# Shaping a minibinder for heat shock protein 15

How can a small protein grip a surface where hydrophobic side chains sit among polar backbone groups and charges? Burying the former is generally favorable, but any polar group stripped of water needs a new partner. This is the problem posed by a patch of loops and helix on heat shock protein 15 from Gammaproteobacteria.

Target sequence: MSGPADAVRLDRWLWATRAFKTRALAQDAVRRGQVGVNGQTAKPSRGIRVGDIVAFSKAGVRDEVEVLVLLNDRVGAPVATQAMRRTENGDRLHAEDTERRRIERLQNQSVAPTHRPNKQGRRAIRRFKESS

Starting minibinder, 93 residues: SSFSRRFTVLDSRGREIIVDIDMTSRIDEEGREIIDVRVVARRGGDTATILVRLIRDGDRLTVVRFLPSANSDELALVVIRVAKRIIEALRAQ

Computed backbone of the complex, before any changes:
């Protein structure tokens, strides 16, 4: 565990930034190939650094963010939002998946059908403002 | 070289937040400038600290460390935002 001081484990960062509710869920998502770093899948223990591009999918919404702050403890959403910046590709993916989920929720309100299959692959990320 | 500054801001309830900035600079063996920044915010018994390291190589300034530690989310936001503005200012040079 004696890695460079300028890195945090991928699974810990995902939990710390609230991408996943628990560290175990983050580990599972990474192991299942649902999280990519710089275009490649990774181990949960992968040390990520400022500037890395992290892509993940949560609840059918794909996200892609640049790592800005190396959080290693879980924080509230306003702090978590400051630790990342959604990429242009992430903005597009997030908007597409968010609209699809809105439509699915309206369909579920009028009928109680079986759930549609989730998308896999690239992840969508919520947009946030950053000045730096 | 070094730089230090202290200032006070008020939170939304009129409480004082004391902010300290400490910045140092040195040249490494490869001729790159290593800039270390420490920002601390304090309010009563709460504190937040952020440690930032930048490396300047010619015209390129890269952030290689951005590490907060805090027992208050509000103070964490203060130090993160201050650090981001310092980085922006250093990039404008």
């Amino acid at each position: 565990m004696s890695g460079p001081a300028d890195a945090v484990r991928l699974d810990r960062w995902l939990w710390a930034t609230r991408a996943f509710k628990t560290r175990a869920l983050a580990q599972d998502a990474v192991r299942r190939g649902q999280v990519g770093v710089n275009g490649q899948t990774a181990k949960p223990s992968r040390g990520i650094r400022v500037g890395d591009i992290v892509a993940f999918s949560k609840a059918g919404v794909r996200d892609e963010v640049e790592v800005l702050v190396l959080l290693n403890d879980r924080v509230g959403a306003p702090v978590a939002t400051q630790a990342m910046r959604r990429t242009e590709n992430g903005d597009r993916l997030h908007a597409e998946d968010t609209e699809r989920r809105r439509i699915e929720r309206l369909q579920n309100q009028s009928v109680a059908p079986t759930h549609r299959p989730n998308k896999q692959g690239r992840r969508a990320i919520r947009r946030f403002k950053e000045s730096s | 070289s070094s730089f230090s500054r202290r200032f006070t801001v008020l939170d939304s309830r009129g409480r004082e937040i004391i902010v300290d900035i400490d910045m140092t600079s040195r040249i490494d063996e490869e001729g790159r400038e290593i800039i270390d920044v420490r920002v601390v915010a304090r309010r009563g018994g709460d504190t937040a600290t952020i440690l930032v390291r930048l490396i300047r190589d010619g015209d390129r300034l890269t952030v290689v460390r951005f590490l907060p530690s805090a027992n208050s989310d509000e103070l964490a936001l203060v130090v993160i935002r201050v650090a981001k503005r310092i980085i922006e200012a250093l990039r404008a040079q």

All structures and outcomes here are model predictions, untested by experiment. Each step alters the working design, meaning the best binder so far, and is judged against it. Changes always refer to binder residues.

## The binder's fifth strand and helix

Q: Binder Phe66, on the fifth strand, rests against target Val69 and forms a backbone hydrogen bond with target Leu70. Ala76, on the binder's helix, touches target Val79. What do F66H and A76N do together?

A: The pair is predicted to weaken binding and is dropped. No reliable binding arrangement emerges. Both changes put polar groups beside valines, which may be costly, but their effects cannot be separated.

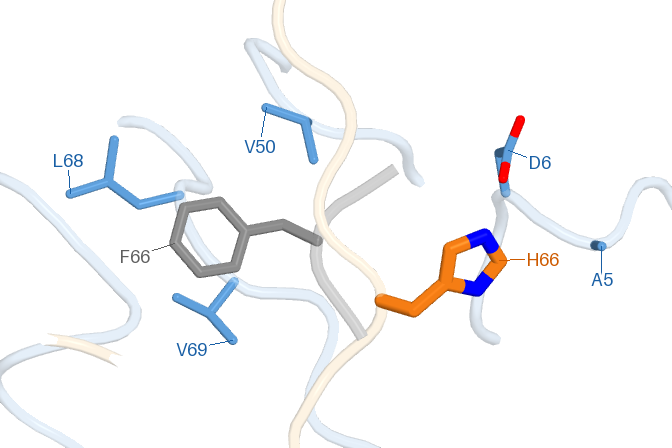
F66H overlaid on the earlier pose near target Val50 and Val69, with the old side chain gray, the new one orange and target residues blue. Throughout, dashed lines are the polar contacts of just the one model drawn; the discussion ignores those that don't recur across predictions.

Q: Binder Leu67 lies against target Leu70, while binder Asp73 hydrogen-bonds to the backbone of target Gly76 and touches target Val79. What follows from L67E with D73L?

A: Weaker binding is predicted, with no dependable pose, and neither change stays. Glutamate brings charge to a hydrophobic contact and leucine lacks a hydrogen-bonding side chain, so either could be responsible.

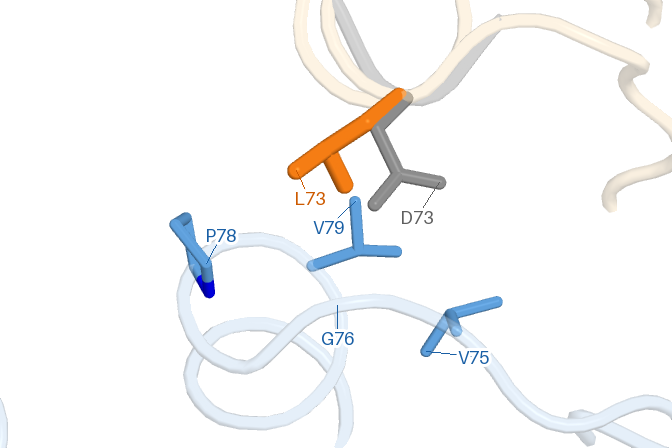
D73L overlaid on the earlier pose, near target Gly76 and Val79.

Q: Lys84, on the binder's helix, hydrogen-bonds to both the backbone and side chain of target Gln82. How does K84R fare?

A: It is predicted to weaken binding, so lysine stays. The variant cannot be placed with confidence. Arginine keeps the charge, but its broad, flat tip may fit poorly in this particular design.

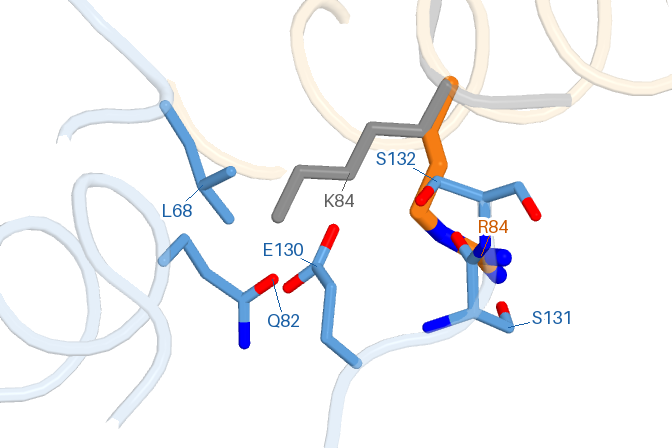
K84R overlaid on the earlier pose, near target Leu68 and Gln82.

Q: What does L67E do alone, where the binder's leucine meets target Leu70?

A: This change is also predicted to weaken binding and is set aside. The pose is uncertain, but a carboxylate is probably a poor substitute for contact between two leucines.

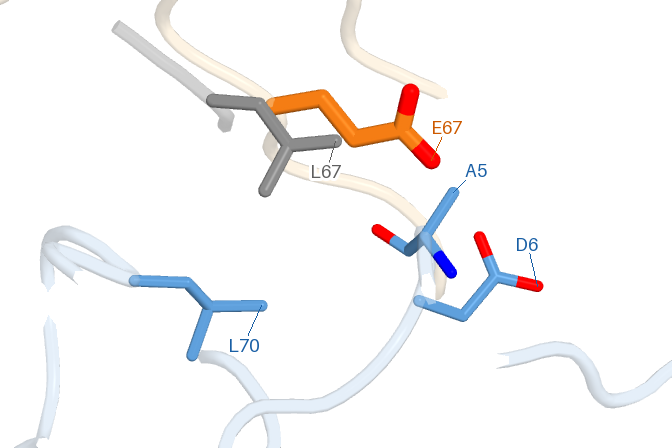
L67E beside target Asp6 and Leu70.

Q: L67F replaces that same neighbor of target Leu70, and E88W replaces a binder helix residue with no consistent target contact. What is the result?

A: Predicted binding weakens, no clear pose forms, and both are discarded. Position 67 may need leucine's shape as well as its hydrophobicity, although the tryptophan could equally be at fault.

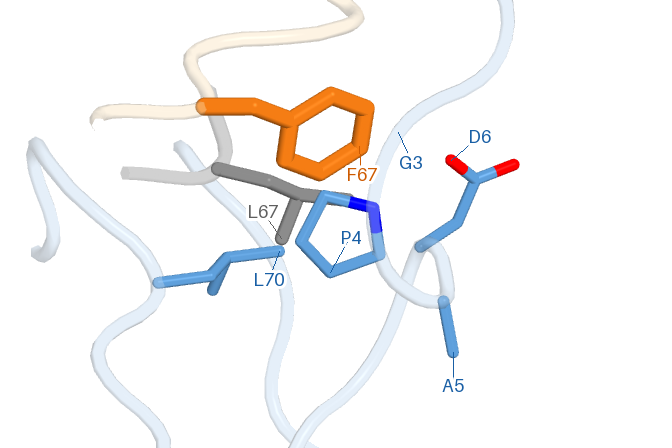
L67F near target Pro4, Asp6 and Leu70.

Q: F66A removes the binder ring that lies against target Val69. What happens?

A: This step is predicted to strengthen binding greatly, and F66A enters the working design. Binder Ala66 keeps the backbone hydrogen bond to target Leu70, and binder Leu77 now reaches target Gln82. The ring may have been crowding the interface, keeping strand and helix from settling.

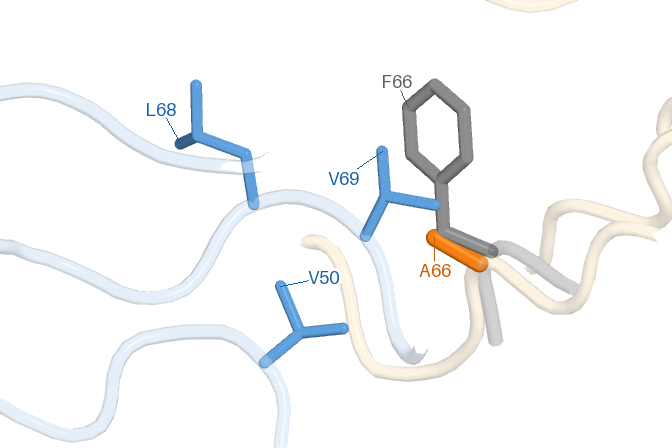
F66A near target Val50, Leu68 and Val69.

Q: Binder Ala66 holds target Leu70 through its backbone alone. What does A66K do?

A: It is predicted to weaken binding sharply, so alanine remains. No trustworthy pose is found. A long, charged side chain probably suits these hydrophobic surroundings badly.

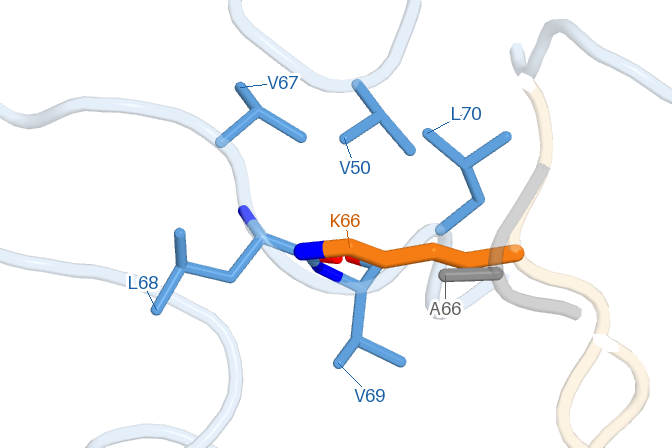
A66K overlaid on the earlier pose, near target Val50, Val69 and Leu70.

Q: A66V alters the same backbone partner of target Leu70, while L77M replaces a binder leucine touching target Val79 and Gln82. How does the pair do?

A: Much weaker binding is predicted, without a settled pose, and the pair is rejected. Even valine may be too bulky at position 66, though the flexible methionine could also contribute.

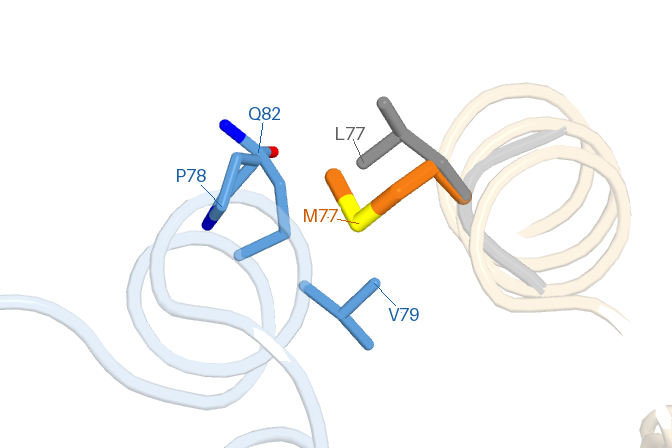
L77M overlaid on the earlier pose, near target Pro78, Val79 and Gln82.

## Around target Leu70 and the target's N-terminus

Q: Binder Ile50, on the fourth strand, touches target Val69, and binder Pro68 touches target Val69 and Leu71. What comes of I50L with P68L?

A: Together they are predicted to strengthen binding, and both are carried forward. Binder Leu68 contacts target Leu71 and gains a backbone hydrogen bond to target Leu70. Binder Leu50 only grazes target Val69, and binder Val63, Leu77 and Ile80 lose contact with target Val50, Gln82 and Val69, respectively. Replacing proline frees a backbone NH, which plausibly helps strand pairing, but neither change is tested alone.

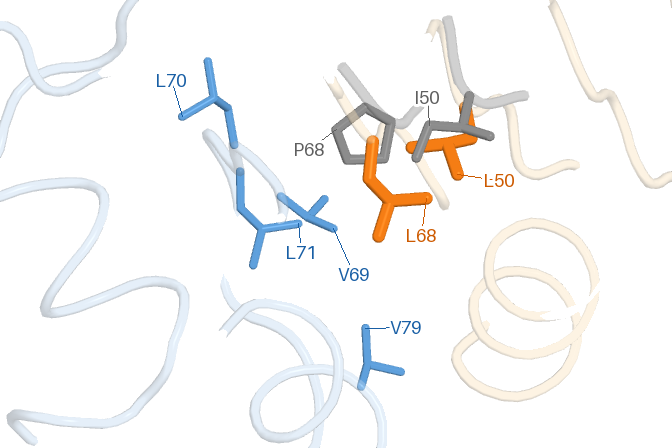
P68L and I50L near target Val69, Leu70 and Leu71.

Q: Binder Arg65 touches target Pro4 and forms a salt bridge with target Asp6. Binder Asp73 still bonds to target Gly76 and touches target Val79. What about R65A with D73H?

A: The combination is predicted to weaken binding greatly and is not kept. Binder Ala65 touches target Asp6 without a salt bridge, and binder His73 merely brushes target Val79. Losing the hydrogen bond to Gly76 may matter, but this step does not isolate it.

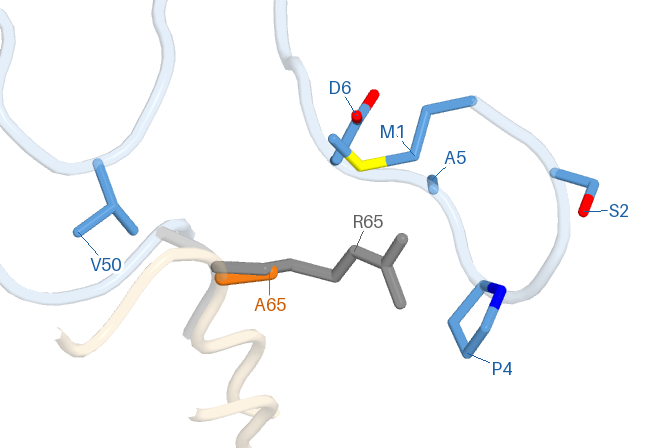
R65A near target Pro4 and Asp6.

Q: Binder Leu51 has no stable target contact, while Arg65 engages target Pro4 and Asp6. What do L51F and R65K achieve?

A: Predicted binding is essentially unchanged, and the working design stands. Binder Lys65 keeps the salt bridge, and binder Phe51 takes up contact with target Pro4, so similar interactions may simply be redistributed.

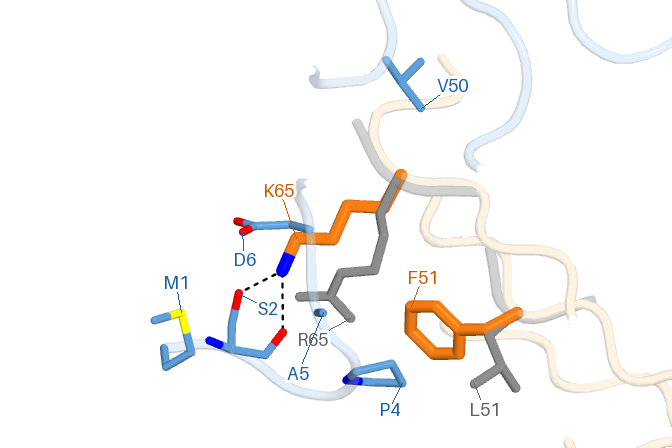
R65K and L51F near target Pro4 and Asp6.

Q: Binder Leu68 bonds to the backbone of target Leu70 and touches target Leu71. Binder Leu77 lies on target Pro78 and Val79. What if both are shortened, by L68V and L77V?

A: A large weakening of binding is predicted, so both leucines stay. Yet the valines keep these contacts and add target Val69 and Gln82, respectively, while binder Val63, Ile80 and Lys84 also gain interactions. The contacts do not explain the loss.

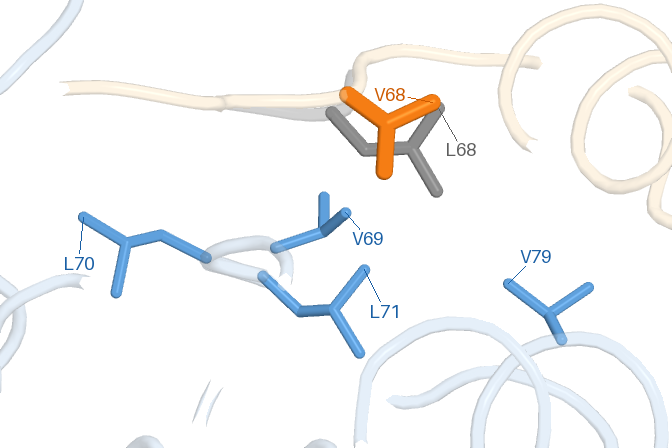
L68V near target Val69, Leu70 and Leu71.

Q: L68F puts a ring on the binder residue that meets target Leu70 and Leu71. What is the effect?

A: It is predicted to weaken binding severely and is dropped. Binder Phe68 touches target Val69 and Leu71 but lacks the backbone hydrogen bond, and binder Leu67 parts from target Leu70. Although binder Leu77 and Lys84 gain contacts with target Gln82, the ring probably pushes the strand out of alignment.

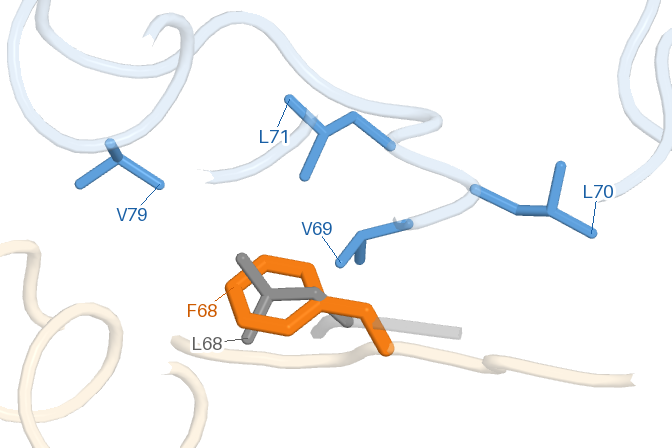
L68F near target Val69, Leu70 and Leu71.

## A binder loop, the strand and the helix

Q: Glu30 sits in a binder loop with no lasting target contact. What does the charge reversal E30R do?

A: It is predicted to leave binding about the same and is not adopted. Binder Arg30 also makes no steady contact, though binder Arg65 picks up target Ala5. The loop is probably too distant for its charge to matter.

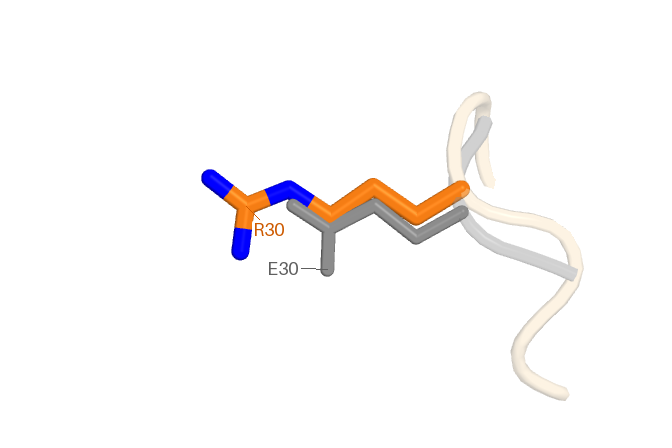
E30R, with no target residue close enough to be drawn.

Q: Binder Val64 lightly touches target Val50, and binder Leu68 meets target Leu70 and Leu71. How do V64F and L68Y fare?

A: They are predicted to weaken binding greatly, leaving no credible pose, and neither is retained. Tyrosine may crowd position 68 as phenylalanine seems to, though V64F could share the blame.

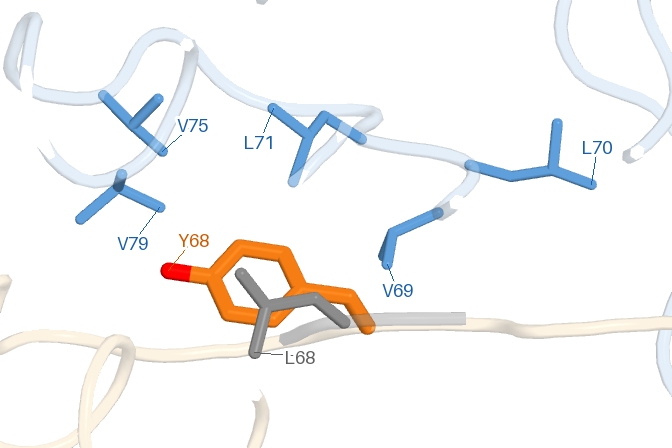
L68Y overlaid on the earlier pose, near target Val69, Leu71 and Val79.

Q: Binder Arg65 touches target Pro4 and pairs with target Asp6, while binder Lys84 hydrogen-bonds to target Gln82. What happens with R65A and K84R together?

A: The pair is predicted to strengthen binding, and both join the working design. The pose shifts: binder Ala65 touches target Val69, and the backbone hydrogen bonds to target Leu70 pass from binder positions 66 and 68 to 65 and 67. Binder Arg84 lies against target Leu68 and bonds to the backbone and side chain of target Gln82, despite the like charge of target Arg85 nearby. Binder Asp36, Leu50 and Arg53 gain contact with target Met1, Val69 and Pro4, respectively.

Both changes appear earlier in steps predicted to weaken binding, so their value seems to depend on context. Giving up the salt bridge may let the strand slide to a position that suits Arg84.

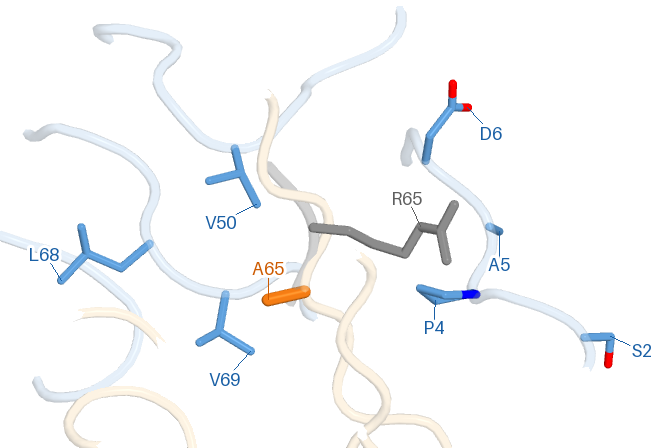
R65A near target Asp6, Leu68 and Val69.

## The interface as a whole

The best design carries I50L, R65A, F66A, P68L and K84R, and is predicted to bind far more strongly than the start.

Final sequence: SSFSRRFTVLDSRGREIIVDIDMTSRIDEEGREIIDVRVVARRGGDTATLLVRLIRDGDRLTVVAALLSANSDELALVVIRVARRIIEALRAQ

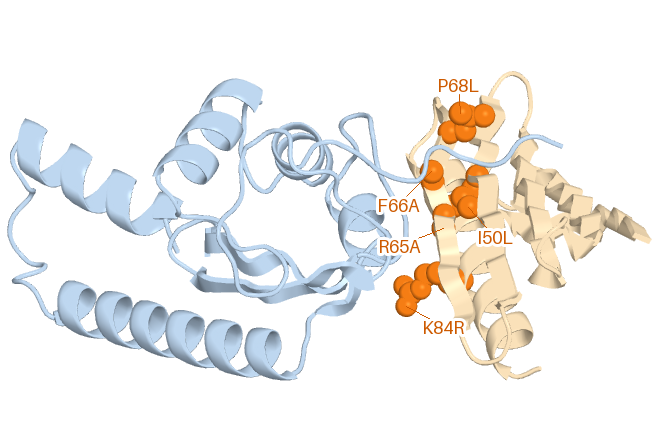
The final complex, with the target pale blue, the binder pale orange and side chains that differ from the start as orange spheres.

The predictions favor a binder strand that pairs with the backbone of target Leu70, through binder Ala65 and Leu67 in the final pose. They favor a very small side chain at binder position 66 and leucine at 67 and 68, with binder Leu50 and Ile80 covering target Val69. On the binder's helix, the preferred design keeps Asp73 bonded to target Gly76, nonpolar Ala76 and Leu77 against target Val79, and a long hydrogen-bond donor at 84 for target Gln82. Arginine is favored there only in the design that also has Ala65.

The predictions argue against bulk or charge at binder position 66 and against glutamate at 67 or phenylalanine at 68. Less certainly, since they come in paired changes, they also disfavor valine or tyrosine at 68 and replacements for Asp73 or Leu77.